# Editing an antibody Fv against an Acaryochloris DUF3768 protein

A loop leucine, flanked by an asparagine and a serine, stood out in this largely polar site on the DUF3768 domain-containing protein from Acaryochloris. All structures and binding outcomes here were computed, with none measured experimentally.

Target sequence: MTITEATQATTIAQLNDRFRQGDHTLGQVYTTQLVQGLSSEEQQELFRLVRTFDDFNLSNDPRGEHNFGRIKFKGEVFNFKIDYYSPDLIHGSEDPEDLTITIRVLTLMHSSEY

Starting Fv: VH: QVQLQESGPGLVKPSETLSLTCTVSGFSVSNSNLHWVRQAPGKGLEWLGVILDSDFIYYNTPFTSRLTISVDTSKNQFSLKLSSVTAADTAVYYCARTDSLAGAHWGQGTLVTVSS VL: EIVLTQSPDFQSVTPKEKVTITCRASQSVSDVLHWYQQKPDQSPKLLIKHADELESGIPSRFSGSGSGTDFTLTINSLEAEDAATYYCQQFYDAPVTFGQGTKLEIK

The two are predicted to dock like this:
Amino acid sequence: MTITEATQATTIAQLNDRFRQGDHTLGQVYTTQLVQGLSSEEQQELFRLVRTFDDFNLSNDPRGEHNFGRIKFKGEVFNFKIDYYSPDLIHGSEDPEDLTITIRVLTLMHSSEY
Amino acid sequence: QVQLQESGPGLVKPSETLSLTCTVSGFSVSNSNLHWVRQAPGKGLEWLGVILDSDFIYYNTPFTSRLTISVDTSKNQFSLKLSSVTAADTAVYYCARTDSLAGAHWGQGTLVTVSS
Amino acid sequence: EIVLTQSPDFQSVTPKEKVTITCRASQSVSDVLHWYQQKPDQSPKLLIKHADELESGIPSRFSGSGSGTDFTLTINSLEAEDAATYYCQQFYDAPVTFGQGTKLEIK
């Protein structure tokens, strides 16, 4: 990892943290079928764990972008993943740091759906 | 069938470059997390580095100045080069594929001896 | 560097007994701790990932537990084919490291 890559990853991580922690002006949040099958209380707790997640390490976040995490919840493993789209929501963003051309999409899923 | 096979010279002279290739089948190097690990005779395992999806490469800290990992998608291979070798680099070298950076599939290993 | 210290270094064991191997990390590795089995002249084989997740195809007599700094691999009813060297590995932080190994032999 170069100095430029490390600086860029830090900026992207800060944007992803803001988004994950509730700044939905940066993008959209989705859940998969197995997450939707959880009770309202379980879904609320799972989202709280997503918002407070801080266990970024070499295994789940080797690029330092804070765009993926693993959450153990009630004996199961769930993942959150943040993808970067252009405003058309079809193509990837050319620059995830540029909010004028980037829509973030967080997906919360059971690990079997990943 | 997922398979990995290491190949390269078994003997390398001190100060030269150790060069190994891992040929894979049953999956694409461009869609995989691929590692190099070594084991000195009678010693434990030592992780060298990983390439993630043919894109991001991470070297274990002690090797950042000497180690190059690369991929050749047309041949479905990935490679290791370790420069300025000494006798301390004598080891069995393994390539491995992981699902979550834990080594689920390993090659059989190839011994490289560094000797004049 | 995160040092992983396994205990014991060596153990001679009787079939059908319960065997416990420990791995202690010099600092927290969360649950990013994996266990491997290695037999002579063979490649390492993944047993347990993320401290307690049994790898597909591994017998249920193997289990793992722990988080943070203290981890345990358990073989609940030892079989003769379990004689091997066992390694823990952390992939939480660089450099990625392994424990020194625990050799199990059959009495």
């Amino acid at each position: 990892m170069t100095i430029t890559e490390a600086t860029q990853a830090t900026t992207i991580a800060q944007l992803n943290d803001r988004f994950r922690q509730g700044d939905h002006t940066l993008g959209q949040v989705y859940t998969t079928q197995l997450v939707q099958g959880l009770s309202s209380e379980e879904q609320q707790e799972l989202f709280r764990l997503v918002r407070t997640f801080d266990d970024f390490n070499l295994s789940n976040d080797p690029r330092g972008e804070h765009n993926f995490g693993r959450i153990k919840f009630k004996g199961e493993v769930f993942n959150f993943k943040i993808d970067y789209y252009s405003p058309d929501l079809i193509h990837g963003s050319e620059d995830p740091e540029d909010l004028t051309i980037t829509i973030r999409v967080l997906t919360l899923m059971h690990s079997s759906e990943y | 069938q997922v398979q990995l096979q290491e190949s390269g010279p078994g003997l390398v002279k001190p100060s030269e470059t150790l060069s190994l290739t891992c040929t894979v089948s049953g999956f694409s190097v461009s869609n995989s997390n691929l590692h190099w690990v070594r084991q000195a005779p009678g010693k434990g395992l030592e992780w060298l580095g990983v390439i993630l999806d043919s894109d991001f490469i991470y070297y274990n800290t002690p090797f950042t100045s000497r180690l190059t990992i690369s991929v050749d998608t047309s041949k479905n291979q990935f490679s290791l080069k370790l420069s300025s070798v000494t006798a301390a680099d004598t080891a069995v070298y393994y390539c491995a594929r992981t699902d979550s950076l834990a080594g689920a599939h390993w090659g059989q290993g190839t011994l490289v001896t560094v000797s004049s | 560097e995160i040092v992983l210290t396994q205990s014991p270094d060596f153990q001679s064991v009787t079939p059908k007994e319960k065997v416990t191997i420990t791995c202690r990390a010099s600092q927290s590795v969360s649950d990013v701790l994996h266990w491997y089995q290695q037999k002579p002249d063979q490649s390492p084989k993944l047993l347990i990932k993320h401290a307690d997740e049994l790898e597909s195809g591994i017998p249920s007599r193997f289990s793992g537990s722990g988080s943070g700094t203290d981890f345990t691999l358990t073989i609940n009813s030892l079989e003769a084919e379990d004689a091997a060297t066992y390694y823990c590995q952390q992939f939480y932080d660089a450099p990625v490291t392994f424990g020194q190994g625990t050799k199990l032999e059959i009495k």

Numbering runs sequentially along each chain, without an antibody scheme.

The target offered a loop carrying D55, N57, L58, S59, N60, P62 and R63, followed by strand residues R70 and K72. In the starting design, heavy Y58 and light F91 lay against target L58, while the heavy chain's CDR-H2 also covered target P62 and R63. Light D31, D52 and E53 formed salt bridges with target K72, and light E53 reached target R70 too. Each design was compared with its parent, the best design up to that point.

## Heavy Y58→M

Binding was evaluated for heavy Y58→M, which was predicted to hurt it badly. In the parent, this CDR-H2 tyrosine rested on target L58. With methionine, the Fv could not be placed reliably, so there were no new contacts to read. A flexible chain may have been a poor substitute for a broad, rigid ring.

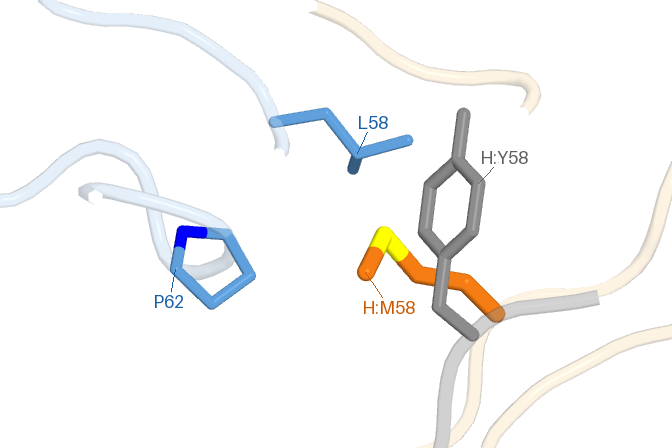
Heavy Y58→M is laid onto the parent's pose, with the old side chain gray, the new one orange and target L58 and P62 blue. The close-ups each come from a single predicted structure, whose polar contacts are dashed; a bond that most other predictions lack is treated as absent in the text.

## Heavy F56→M, heavy Y58→N and light F91→N

For the variant with heavy F56→M, heavy Y58→N and light F91→N, predicted affinity fell steeply. Heavy F56 had leaned on target R63, and the other two rings on target L58. No dependable binding geometry emerged. Removing three aromatics probably stripped away too much nonpolar surface, though no single edit could be blamed.

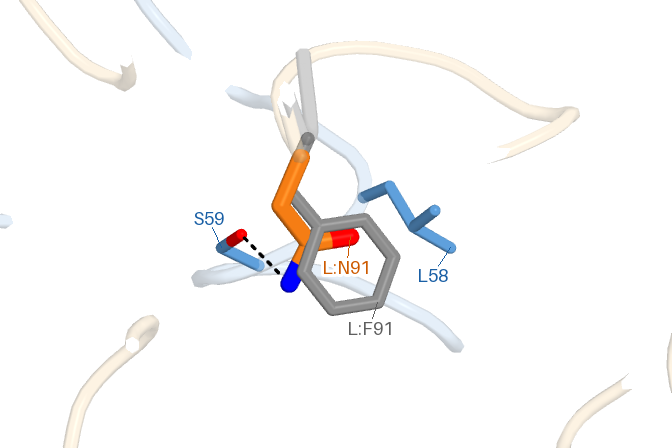
Light F91→N is shown with target L58 and S59.

## Heavy D55→W

Scoring heavy D55→W suggested poorer binding in the model. The CDR-H2 aspartate had formed a salt bridge with target R63, whereas tryptophan simply lay against that arginine. The added bulk apparently did not repay the loss of a polar partner for the guanidinium group.

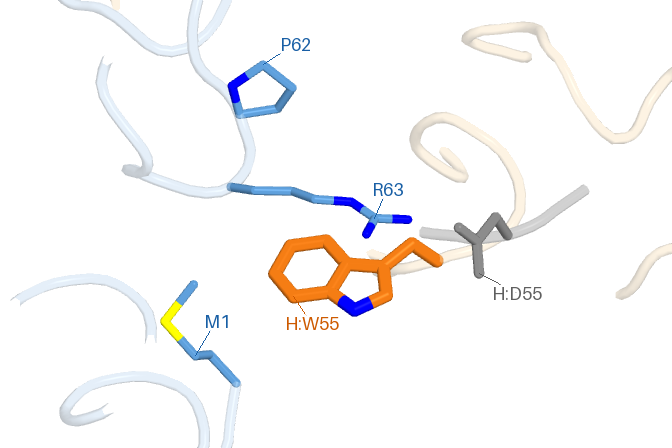
Heavy D55→W is shown with target M1, P62 and R63.

## Light V32→Q

Introducing light V32→Q was predicted to lower binding sharply. This CDR-L1 valine only grazed target N57 and S59, yet the glutamine variant had no trustworthy placement. Such slight contacts did not explain so large a loss, although a longer side chain may have been hard to accommodate.

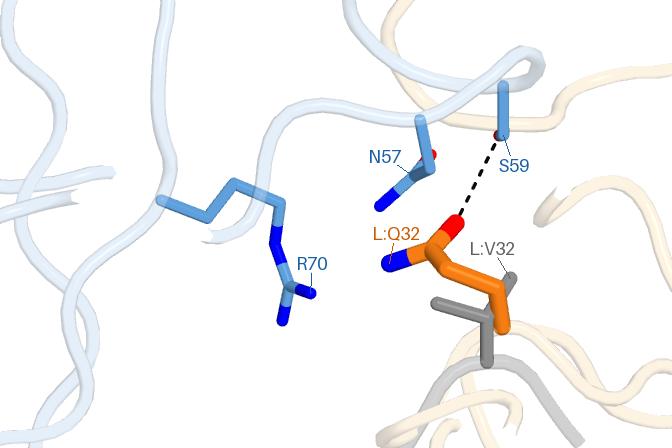
Light V32→Q is shown with target N57, S59 and R70.

## Heavy Y58→F, heavy L101→D and light V32→I

Heavy Y58→F, heavy L101→D and light V32→I were evaluated together and greatly hurt predicted binding. Heavy F58 still met target L58. In CDR-H3, heavy D101 gained a salt bridge to target R70 where leucine had no consistent partner, and light I32 pressed more fully on target N57 than valine had. These reasonable-looking contacts did not account for the result, and the three effects could not be separated.

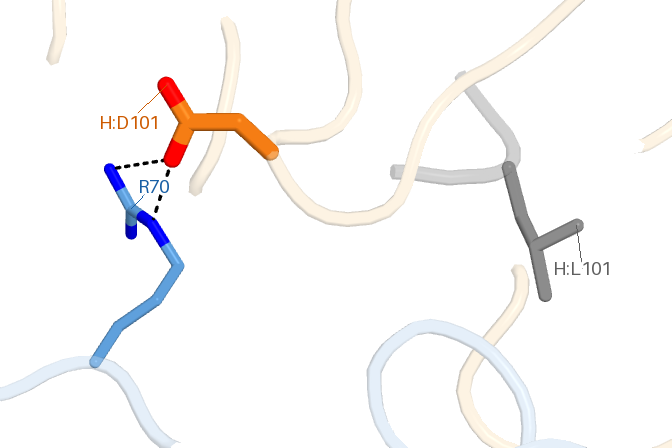
Heavy L101→D is shown with target R70, the parent laid onto the new pose.

## Heavy L52→F

For the heavy L52→F variant, predicted affinity rose. Leucine at this CDR-H2 position had touched only target P62, while phenylalanine reached both P62 and L58. The ring plausibly helped by joining two nonpolar parts of the target loop into one covered patch. This design became the parent.

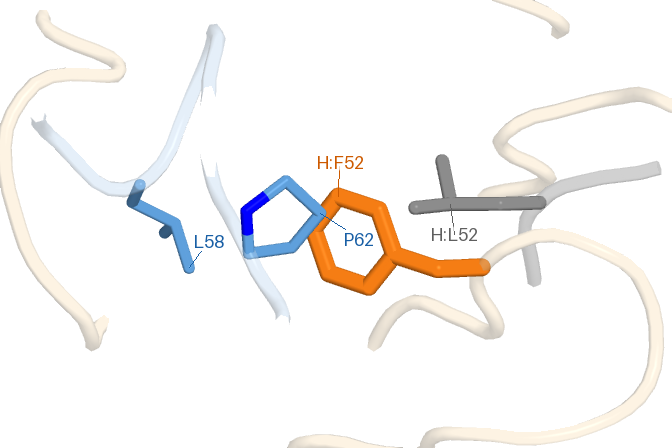
Heavy L52→F is shown with target L58 and P62.

## Light V32→L, H50→Q and D93→W

Scoring light V32→L, H50→Q and D93→W together gave a prediction of much poorer binding. Light H50 in CDR-L2 had lain against target R70 and hydrogen-bonded to it, with a backbone hydrogen bond to target K72 as well. Light V32 had brushed target N57 and S59, and light D93 in CDR-L3 had brushed target L58. The variant's position on the target was uncertain, leaving the cause unresolved.

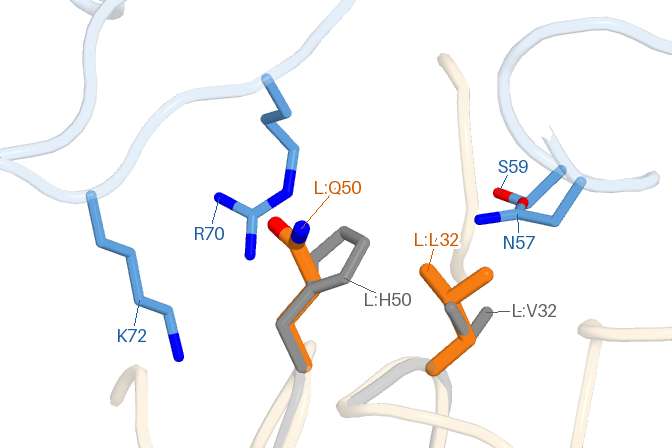
Light V32→L and H50→Q are laid onto the parent's pose beside target N57, S59, R70 and K72.

## Heavy F56→L

Introducing heavy F56→L raised predicted binding. Leucine kept the ring's contacts with target P62 and R63, and nearby heavy D53 gained a salt bridge to that arginine. The smaller side chain may have left room for the charges to pair while still covering the proline. The edit was carried forward alongside heavy F52.

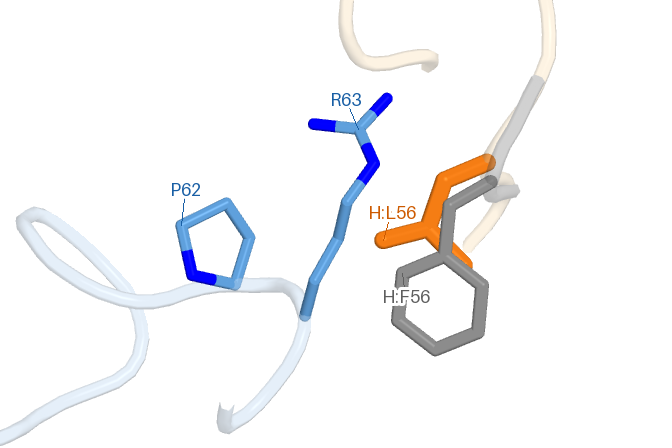
Heavy F56→L is shown with target P62 and R63.

## Light F91→N

Binding was evaluated for light F91→N alone, which hurt it in the model. This CDR-L3 position kept its main-chain hydrogen bond with the backbone of target S59, but lost its packing against target L58 and S59. The ring therefore seemed to supply something that backbone pairing alone could not.

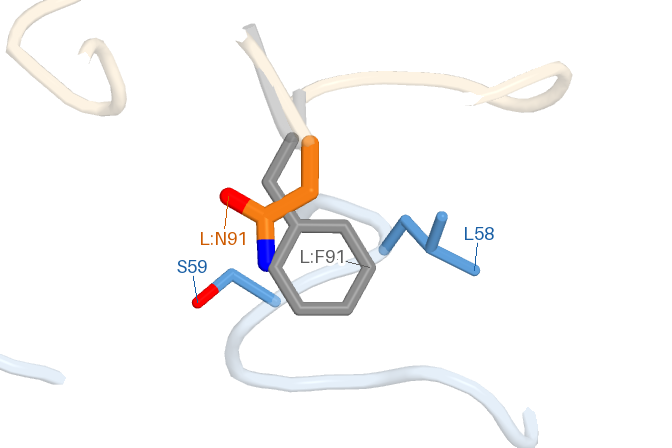
Light F91→N is shown beside target L58 and S59.

## Heavy L56→Y

For the heavy L56→Y variant, computed affinity fell relative to the parent. Both side chains sat against target P62 and R63, so the contacts gave no clear reason. Leucine had now outranked both phenylalanine and tyrosine, suggesting that a compact aliphatic group fitted this spot better than a ring.

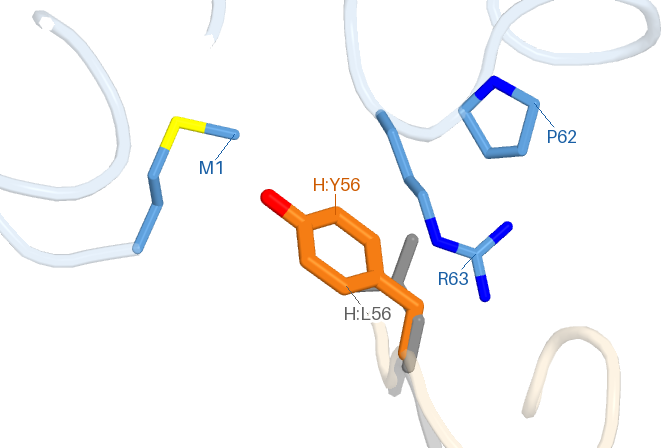
Heavy L56→Y is shown with target M1, P62 and R63, the parent laid onto the new pose.

## Heavy S100→D, L101→N and G103→I

Scoring heavy S100→D, L101→N and G103→I pointed to better predicted binding. In the parent's CDR-H3, heavy S100 had no lasting contact, and heavy L101 only skimmed target S59, N60, F68 and R70. Now heavy D100 formed a salt bridge with target R70, while heavy N101 nestled against target S59 and N60 and hydrogen-bonded to the serine's backbone. Heavy I103, like the glycine before it, made no persistent contact.

Polar groups plausibly suited this polar surface, but no edit was tested alone. All three passed into the new parent.

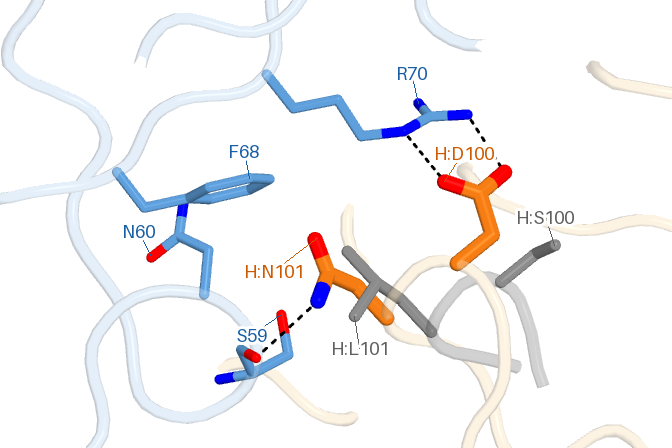
Heavy S100→D and L101→N are shown with target S59, N60, F68 and R70.

## Light H50→S

Introducing light H50→S left predicted binding essentially intact. Serine traded the histidine's packing on target R70 for a hydrogen bond, and the backbone hydrogen bond to target K72 remained. Meanwhile, heavy N101 gave up target S59 and N60 and settled against target R70. The gains and losses seemed to cancel, and the parent kept its histidine.

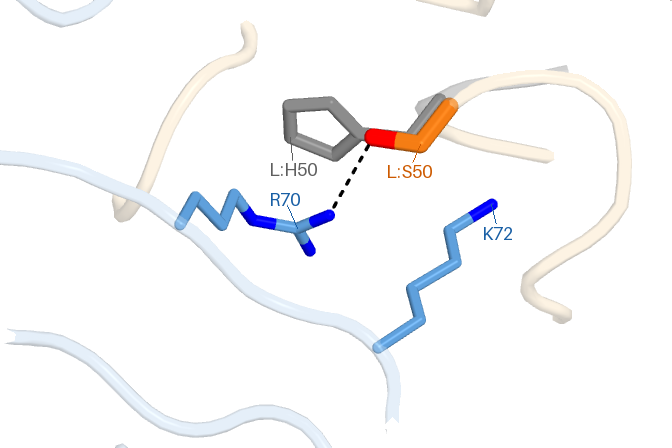
Light H50→S is shown with target R70 and K72.

## Heavy F52→L

The reversion heavy F52→L was evaluated and hurt modelled binding. Leucine lay against target P62 and R63 and retained the backbone hydrogen bond to the arginine, but no longer reached target L58. Heavy L56 also lost contact with target P62. This again suggested that a ring was useful for spanning the target's leucine and proline, and phenylalanine stayed.

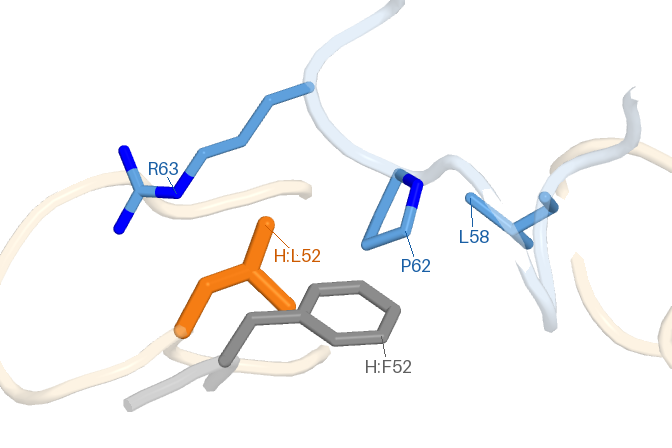
Heavy F52→L is shown with target L58, P62 and R63.

## Heavy D55→N

For the heavy D55→N variant, predicted affinity stayed about level. The salt bridge to target R63 became a hydrogen bond. Set beside the tryptophan result, this implied that a small polar partner mattered more than the charge itself, perhaps because heavy D53 now supplied another carboxylate. The parent retained aspartate.

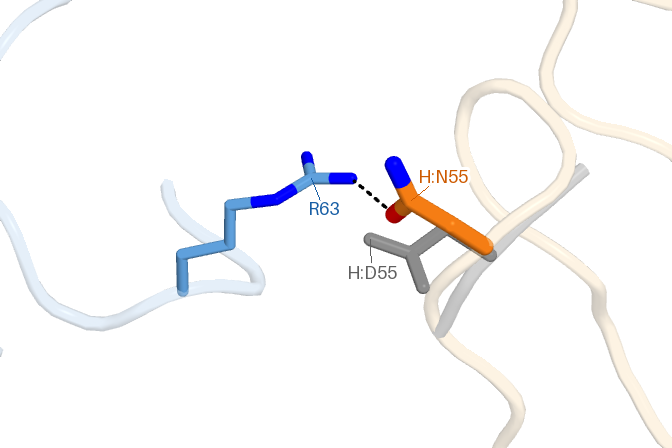
Heavy D55→N is shown with target R63.

## Light Y92→F

Scoring light Y92→F suggested roughly unchanged binding in the model. Either CDR-L3 ring rested on target N57, and the main-chain hydrogen bond with the backbone of target L58 persisted. The hydroxyl appeared dispensable, but the edit was not carried forward.

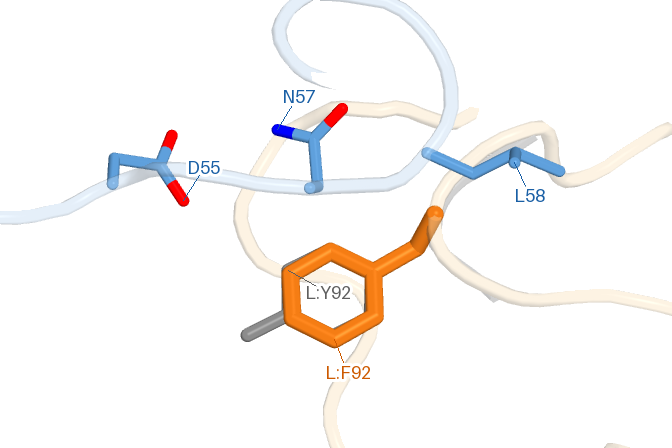
Light Y92→F is shown with target D55, N57 and L58.

## Heavy L52→F, F56→L, S100→D, L101→N and G103→I combined

The best design overall carried these five heavy edits with an unchanged light chain. Its predicted binding was far better than that of the start, and its interface was modelled with confidence.

Final Fv: VH: QVQLQESGPGLVKPSETLSLTCTVSGFSVSNSNLHWVRQAPGKGLEWLGVIFDSDLIYYNTPFTSRLTISVDTSKNQFSLKLSSVTAADTAVYYCARTDDNAIAHWGQGTLVTVSS VL: EIVLTQSPDFQSVTPKEKVTITCRASQSVSDVLHWYQQKPDQSPKLLIKHADELESGIPSRFSGSGSGTDFTLTINSLEAEDAATYYCQQFYDAPVTFGQGTKLEIK

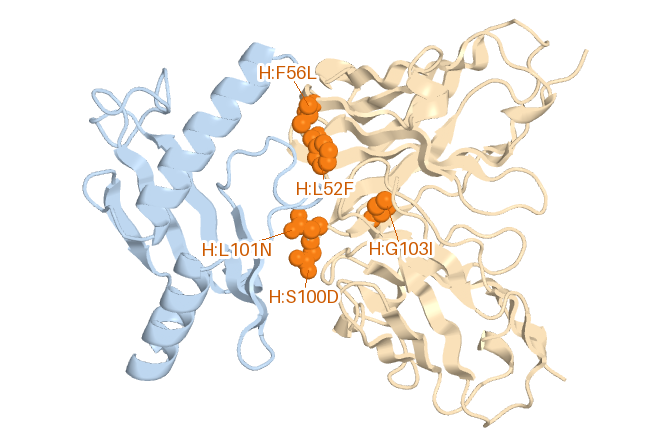
The whole complex is shown with the target pale blue, the Fv pale orange and the side chains that differ from the start as orange spheres.

The predictions favored nonpolar cover over target L58 and P62, supplied by rings at heavy F52, heavy Y58 and light F91 and by the more compact heavy L56. Light 91 and 92 also paired with the backbone of the target loop, and light 92 accepted either tyrosine or phenylalanine against target N57.

Around that patch, they favored acidic or small polar partners. Target R63 took heavy D53 and either aspartate or asparagine at heavy 55. Target R70 took heavy D100 and light E53, with histidine or serine at light 50, while heavy N101 met target S59 and N60. The CDR-H3 edits were supported only as a set, and light D31, D52 and E53, which surrounded target K72, were never varied.

The predictions argued against giving up the rings around target L58, placing an aromatic at heavy 55 or 56, or replacing light V32 with glutamine. Other larger residues at light 32 also fared poorly, though only in combination with further edits. A new salt bridge was no guarantee of better predicted binding, and the favored designs added polar contacts while keeping the rings around the target's leucine in place.